User: The target is a nucleotidyl transferase AbiEii/AbiGii toxin family protein from uncultured Roseobacter sp.

Target sequence: MPECTFWEKATAIHAYCLKGTFCGGGRCARHWYDLDCLDCIAIASEAIVDCRLAEDFANHKQHFFRETDQDGNVINCQAAVSGALYLIPSGEALEALTHDYQRMREAGLLQSDVLSFDTPIERTSNPQDRANAAHN

Starting minibinder: GESVYEIFKRKARELGIPPDYKLEMFIAFMKDYLEDKLYAGELSDKELDKLIEESLKEFKKYLEEQ

Modelled complex:
């Protein structure tokens, strides 16, 4: 189900942003690229309005994956799908993701002519804001 | 070869796990997690196969407890 894929990318990105770190060379920048693609084909809009699917997804992921933020607090996947979604990396994480994106592009792993990671990042604020507004 | 998704689907079928939306949700987040480790060099292909099978056994147990 492509709506499940949207919430997977969104909650993975959310966790990376709250951790503030990620494994270098892991192609993690693909998650932002994939989220942008899902939004371009309207999958994000369909996923955002399906509150029951979002809730079920968050419950399953949190049951099987307990991840912690920079302070050691458990990352709340329910908050991510219910108005507190955070998709914009900064600092050291953004620098590492930008490098990963460039390496992926050079390796021919991306189907887009987009030369800069800034573009997927800029576009990511739109589905973030829409998801958070839908769940005031 | 087989993608991580295809390996999950094949092994889930072998374990008798229903091919429904709950399985698709489980595969979605496990696939991304395992691929991140694989691409970072933290996981071999052999270890990947074993972890997929182990994760599906845990998922099956979870379904039986519902």
């Amino acid at each position: 189900m492509p709506e499940c894929t949207f919430w997977e990318k969104a909650t993975a990105i959310h966790a990376y942003c709250l951790k503030g770190t990620f494994c270098g060379g892991g192609r993690c920048a693909r998650h932002w690229y994939d989220l942008d693609c899902l939004d371009c084909i309207a999958i994000a809009s369909e996923a955002i309005v399906d509150c029951r699917l979002a809730e079920d997804f968050a419950n399953h992921k949190q049951h099987f994956f307990r991840e912690t933020d920079q302070d050691g607090n458990v990352i709340n996947c329910q908050a991510a799908v219910s108005g507190a979604l955070y998709l914009i990396p900064s600092g050291e994480a953004l620098e590492a993701l930008t490098h990963d994106y460039q390496r992926m592009r050079e390796a021919g792993l991306l189907q887009s002519d987009v030369l800069s990671f800034d573009t997927p990042i800029e576009r990511t604020s739109n589905p973030q804001d829409r998801a958070n507004a839908a769940h005031n | 070869g087989e993608s991580v998704y295809e390996i999950f689907k094949r092994k889930a079928r072998e374990l008798g796990i229903p091919p429904d939306y709950k399985l698709e949700m489980f595969i979605a987040f496990m696939k991304d997690y395992l691929e991140d480790k694989l691409y970072a060099g933290e996981l071999s292909d052999k270890e990947l196969d074993k972890l997929i099978e182990e994760s599906l056994k845990e998922f099956k147990k979870y379904l039986e407890e519902q």

Reply: All structures and outcomes here are computed, not measured.

User: Is predicted binding lost with the binder mutations M25A, Y33G and Y39L?

Reply: Yes, it declines sharply, and no reliable complex emerges. In the parent, Met25 lies against the target's Cys4, Asp56, Phe57 and His60, Tyr33 against Phe65, and Tyr39 against Gly26, Arg27 and Arg30. Shrinking all three probably strips away packing, and glycine may destabilize their helix. The starting design remains the parent.

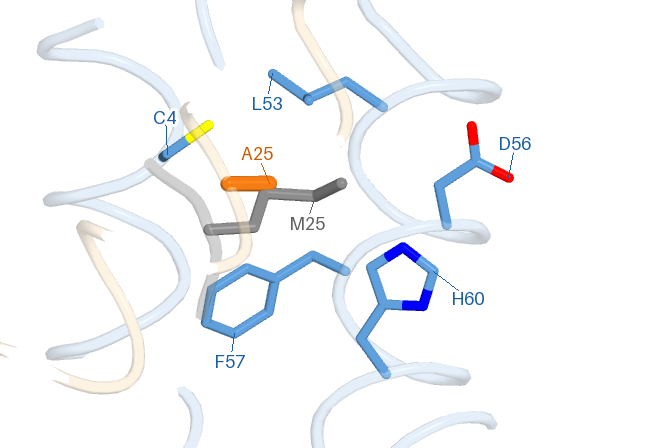
M25A near target Cys4, Asp56, Phe57 and His60, with the old side chain gray, the new one orange and target residues blue. Only one of the repeated predictions is pictured each time, with dashes for its possible hydrogen bonds; only those that persist from model to model count as bonds in the text.

User: Do F26Y, A28T and E58R leave predicted binding unchanged?

Reply: No, it goes far down, with no dependable docking, so they are dropped. The parent's Phe26 rests on target Phe64 and its Ala28 on target Glu8, while Glu58 has no lasting contact. An added hydroxyl or a branched side chain might fit poorly, but the effects cannot be separated.

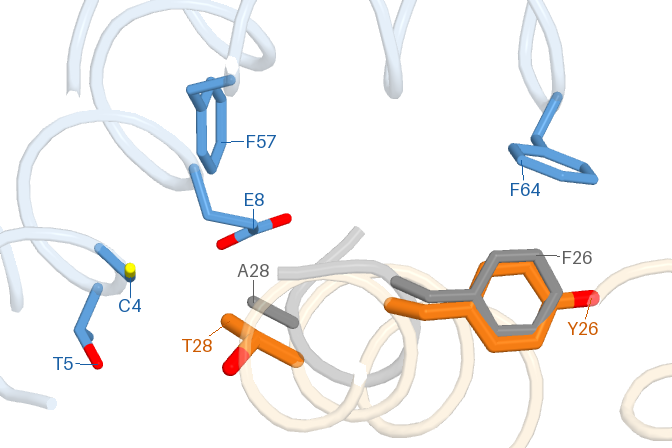
A28T and F26Y near target Glu8 and Phe64.

User: Is F29I expected to keep, gain or lose binding?

Reply: It is likely to gain binding. In the binder's second helix, Phe29 meets target His60, Lys61 and Phe64. Isoleucine keeps His60 and Lys61 but trades Phe64 for Phe57 and Phe65, suggesting that a compact hydrophobic side chain sits better among these rings. This design becomes the parent.

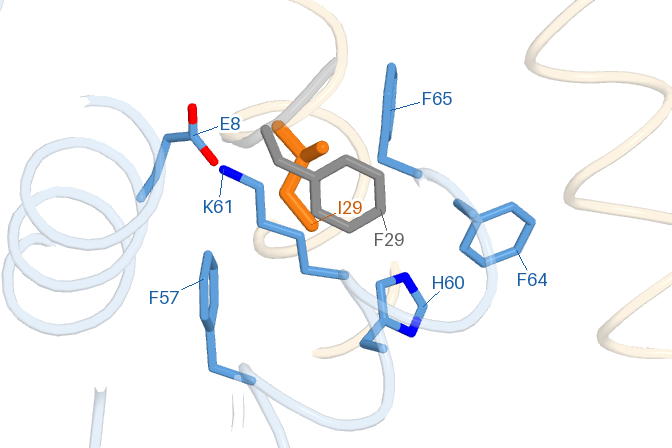
F29I among target Phe57, His60, Lys61, Phe64 and Phe65.

User: Predict the direction in which I29H and D32W shift affinity.

Reply: Downward; affinity likely drops steeply, and the binder finds no convincing placement. Histidine brings polarity to Ile29's largely aromatic site. Tryptophan removes Asp32's salt bridge to target Lys9 and adds bulk beside target Glu8 and His31. Either could be responsible, and neither is kept.

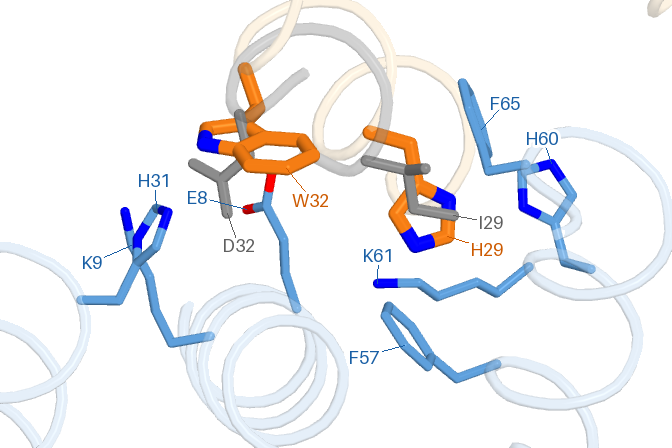
I29H and D32W near target Lys9, His31, Phe57 and Phe65.

User: Do E24Q and D36G reduce the binder's predicted hold?

Reply: Yes, greatly, leaving no trustworthy bound structure, so the parent stays. Its Glu24 only grazes target Met1, whereas Asp36 hydrogen-bonds to target Tyr16 and His31 and forms a salt bridge with Arg30. Glycine can do none of this, making D36G the likelier cause, though it is not isolated.

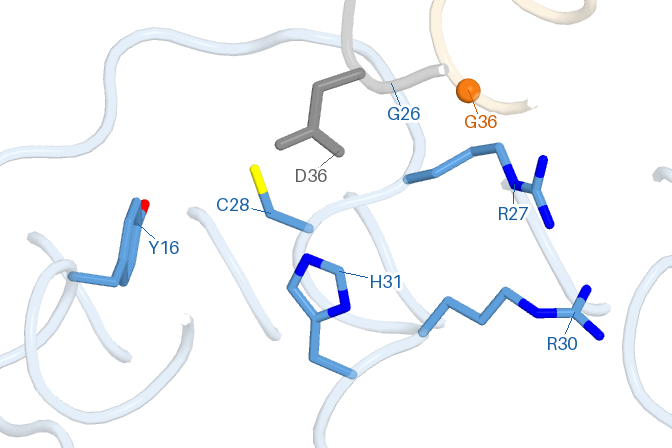
D36G near target Tyr16, Arg30 and His31.

User: Is modelled binding lost with F26H, A40V and E58N?

Reply: No, it's gained, and all three carry forward. His26 keeps phenylalanine's contact with target Phe64 while also touching and hydrogen-bonding to His60. Val40, like alanine, skims target Gly25 and Gly26, and Asn58 now brushes Phe64. The new hydrogen bond plausibly helps, but credit is shared. The gain comes despite binder Ala28 leaving target Glu8, and binder Glu35 and Tyr39 leaving Arg30.

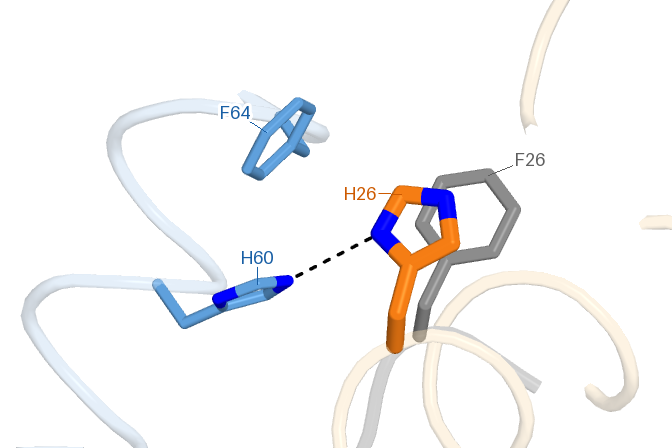
F26H beside target His60 and Phe64.

User: Do D32M and Y62H leave expected binding unchanged?

Reply: No, it falls a long way, and the parent stands. Met32 touches target Glu8, Lys9, Ala12 and His31 and removes the like-charge pairing with Glu8, but it forfeits aspartate's salt bridge to Lys9. His62 keeps tyrosine's contacts with target His63 and Phe64, adding a hydrogen bond to His63. The lost bridge is the more obvious suspect.

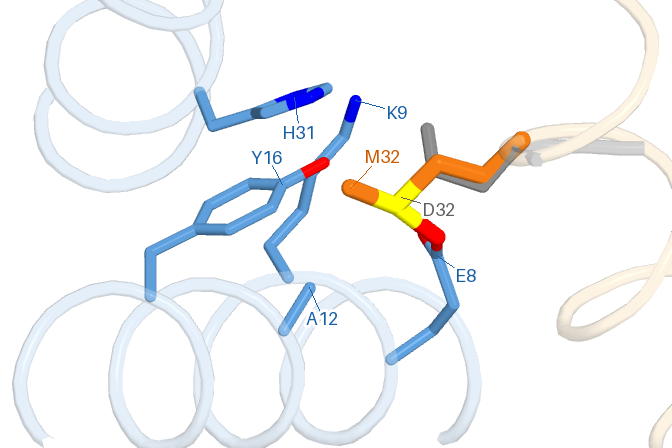
D32M near target Glu8, Lys9, Ala12 and His31.

User: Is Y62H alone expected to keep, gain or lose binding?

Reply: It is likely to keep it about the same, so the parent is retained. Either ring on the binder's third helix covers target His63 and Phe64, and histidine's hydrogen bond brings no clear benefit. This points to D32M as the cause of the previous drop.

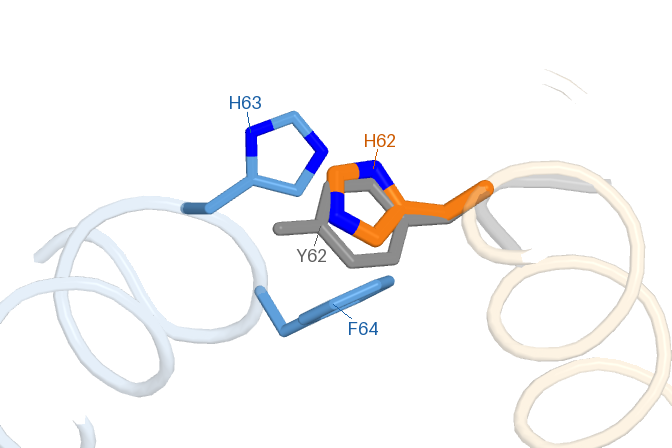
Y62H beside target His63 and Phe64.

User: Which way does H26Y shift predicted affinity?

Reply: Downward, by a large margin, so His26 stays. Tyrosine still reaches target Phe64 but loses both packing and hydrogen bonding with His60, which binder Phe59 also leaves. New contacts from binder Met25 to target Leu53 and Ala28 to Cys4 do not compensate. Tyrosine may be too long to place its polar group as histidine does.

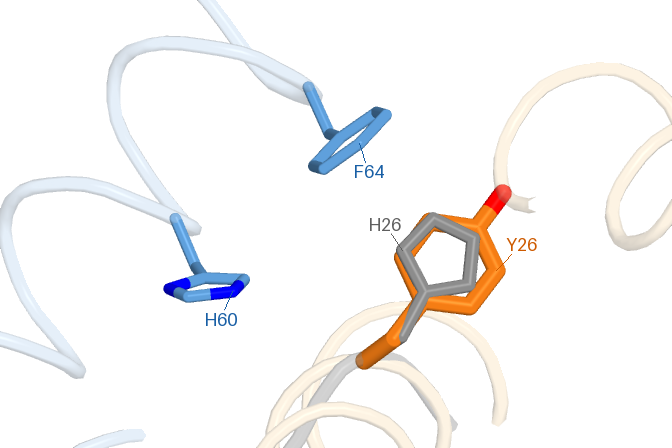
H26Y beside target His60 and Phe64.

User: Do H26I and I29F weaken the modelled hold?

Reply: Yes, severely, and no credible complex forms. Ile26 cannot make histidine's hydrogen bond to target His60, and Phe29 undoes the favorable isoleucine beside target Phe57 and Phe65. The starting design docks with Phe29, so that reversal alone seems insufficient as an explanation. Both are discarded.

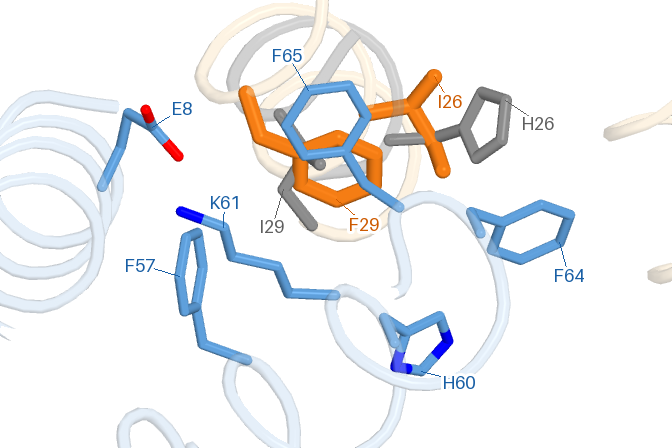
H26I and I29F near target Phe57, His60, Phe64 and Phe65.

User: Is predicted binding lost with V40T?

Reply: No, it's roughly preserved, and the parent keeps valine. Val40 skims target Gly25 and Gly26, while the similarly shaped threonine skims only Gly26. Binder Asp32 also slips off target Glu8. Such a peripheral position seems indifferent to a hydroxyl replacing a methyl.

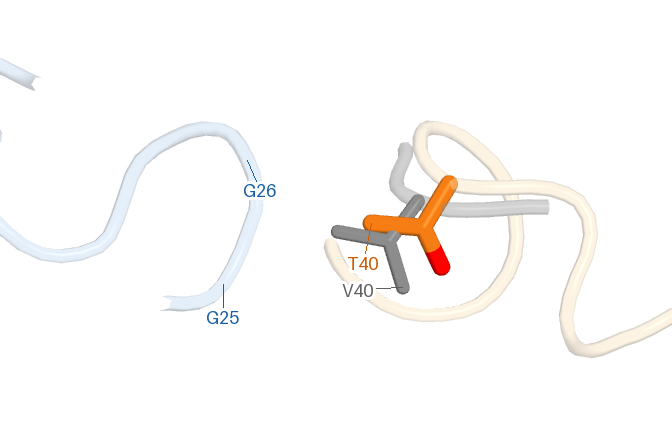
V40T beside target Gly25 and Gly26.

User: Do F8I and F59L leave computed binding unchanged?

Reply: No, it goes up, giving a new parent. Position 8, in the binder's first helix, has no persistent target contact either way. Leu59 keeps phenylalanine's contact with target Phe64 but releases His60. Binder His26 gains target Phe65, and Ile29 exchanges His60 for Glu8. The smaller side chains may let the helices settle differently, but the contacts give no clear explanation.

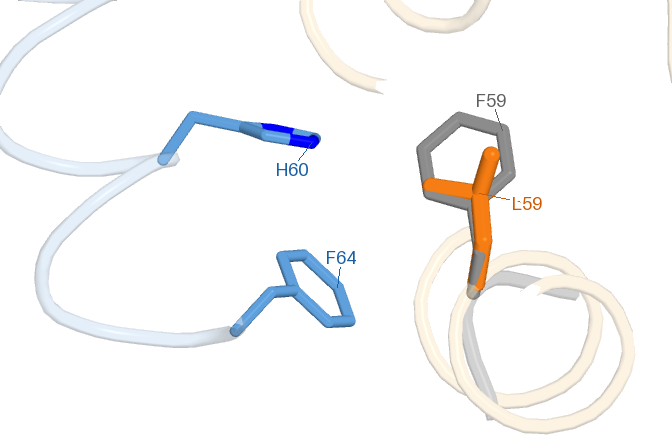
F59L near target His60 and Phe64.

User: Are Y21L and E24R expected to keep, gain or lose binding?

Reply: They are likely to gain binding, and both enter the parent. Tyr21 touches target Met1 and hydrogen-bonds to Asp56; leucine keeps Met1 and swaps Asp56 for Leu53. Arg24 meets Met1 more lightly than glutamate does, and binder Ala28 regains target Glu8. Leucine plausibly suits its hydrophobic neighbors, though either mutation could supply the gain.

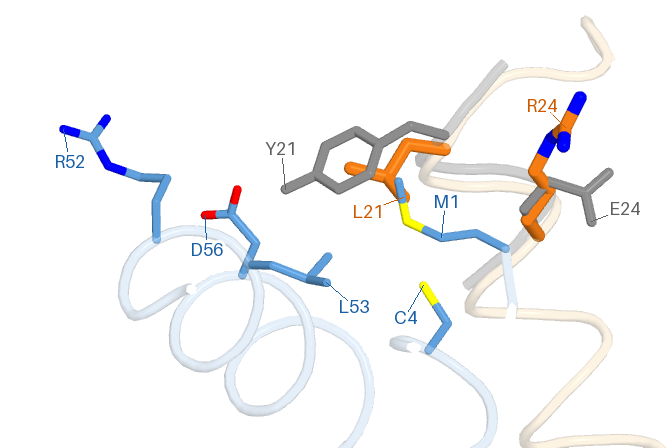
Y21L and E24R near target Met1, Leu53 and Asp56.

User: Predict how S55I and Y62M shift affinity.

Reply: Downward; affinity likely drops heavily, so neither is adopted. Ser55 only brushes target Phe65, whereas isoleucine presses against Phe64 and Phe65. Met62 retains tyrosine's partners, target His63 and Phe64. However, the binder shifts: its Leu21 loses Leu53, Met25 loses His60 and His26 loses Phe64, while new contacts form at target Met1 and Cys4. Added bulk at 55 or the missing ring at 62 may unseat it.

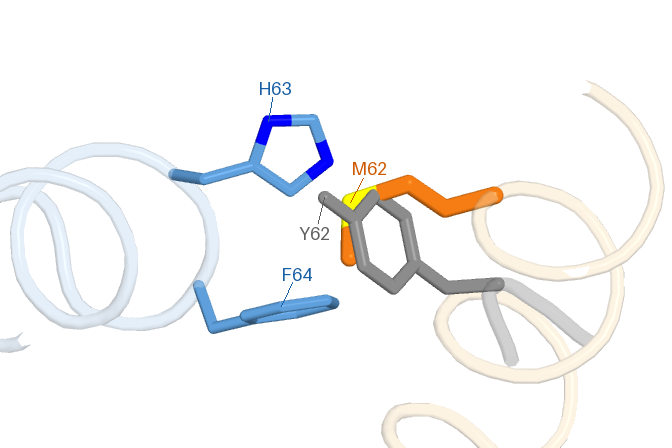
Y62M beside target His63 and Phe64.

User: Do D32Y and V40H loosen the predicted hold?

Reply: Yes, substantially, and the parent is unchanged. Tyr32 hydrogen-bonds to target His31 and reaches Ala12, but gives up the Lys9 salt bridge. His40 bonds to the backbone of target Gly26, and binder Tyr33 to target Glu67. Meanwhile, binder Glu35 loses its bridge to Arg30 and Asp36 its bond to Tyr16. The new bonds apparently cannot replace that polar network.

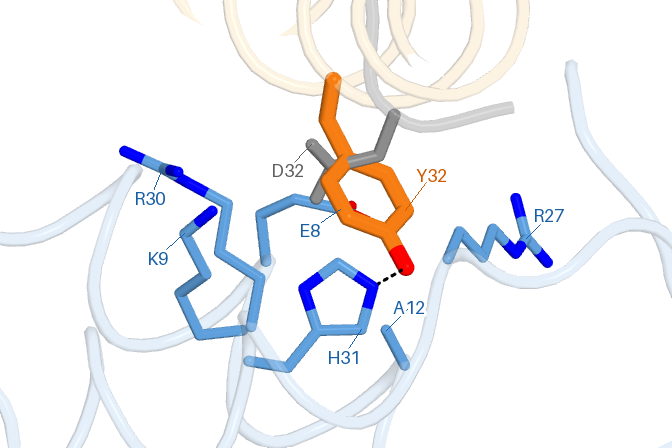
D32Y near target Glu8, Lys9, Ala12 and His31.

User: Is expected binding lost with D32E and L59I?

Reply: Yes, it declines, so both are set aside. Glu32 keeps the charge but lies against target Thr5 and Glu8, losing His31 and the Lys9 bridge. Ile59, like leucine, meets target Phe64. The binder moves, its Asp36 taking over Lys9 as Leu21 leaves Leu53 and both Ala28 and Ile29 leave Glu8. Length may matter alongside charge at 32, although L59I could contribute.

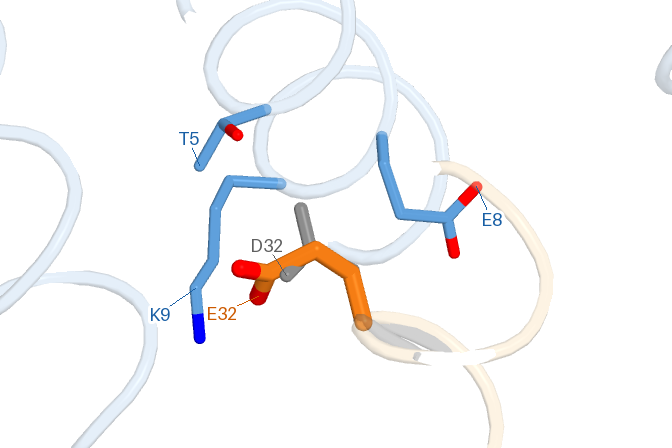
D32E near target Thr5, Glu8 and Lys9, with the old binder overlaid on the new pose.

User: Which design is best overall?

Reply: The one carrying F8I, Y21L, E24R, F26H, F29I, A40V, E58N and F59L. It is predicted to bind far better than the start, with a confidently modelled interface.

Final sequence: GESVYEIIKRKARELGIPPDLKLRMHIAIMKDYLEDKLYVGELSDKELDKLIEESLKNLKKYLEEQ

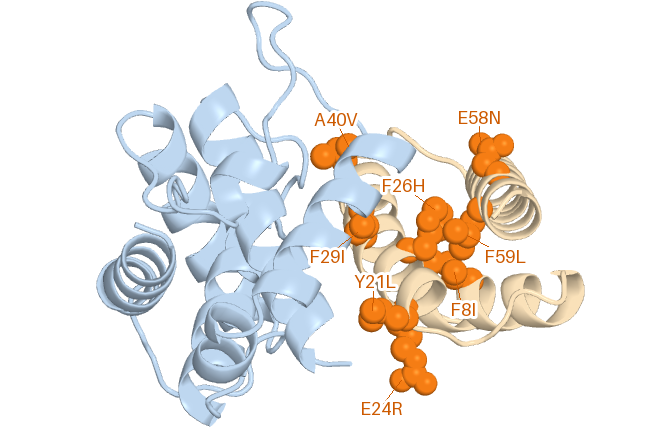
The final complex, with the target pale blue, the binder pale orange and side chains differing from the start as orange spheres.

User: What does this target want from a binder?

Reply: The predictions favor a second helix offering hydrophobic and acidic patches. On the hydrophobic side, binder Leu21 meets target Met1 and Leu53, Met25 covers Cys4, Asp56, Phe57 and His60, and compact Ile29 sits by Phe57, Lys61 and Phe65, with Met30 also on Phe65. Histidine suits position 26, bonding to target His60 beside Phe64. From the third helix, Leu59 and a ring at 62, tyrosine or histidine, cover target Phe64.

On the acidic side, they favor binder Asp32 for target Lys9, despite nearby Glu8, and Asp36 for Tyr16, His31 and Arg30. Binder Glu35 and Tyr39 also engage Arg30, while peripheral position 40 accepts valine or threonine.

They argue against tyrosine at 26 and longer or bulkier residues at 32. With less certainty, since these changes come only in combinations, they also disfavor shrinking Met25, glycine at 33 or 36, histidine at 29, and extra packing that displaces the binder.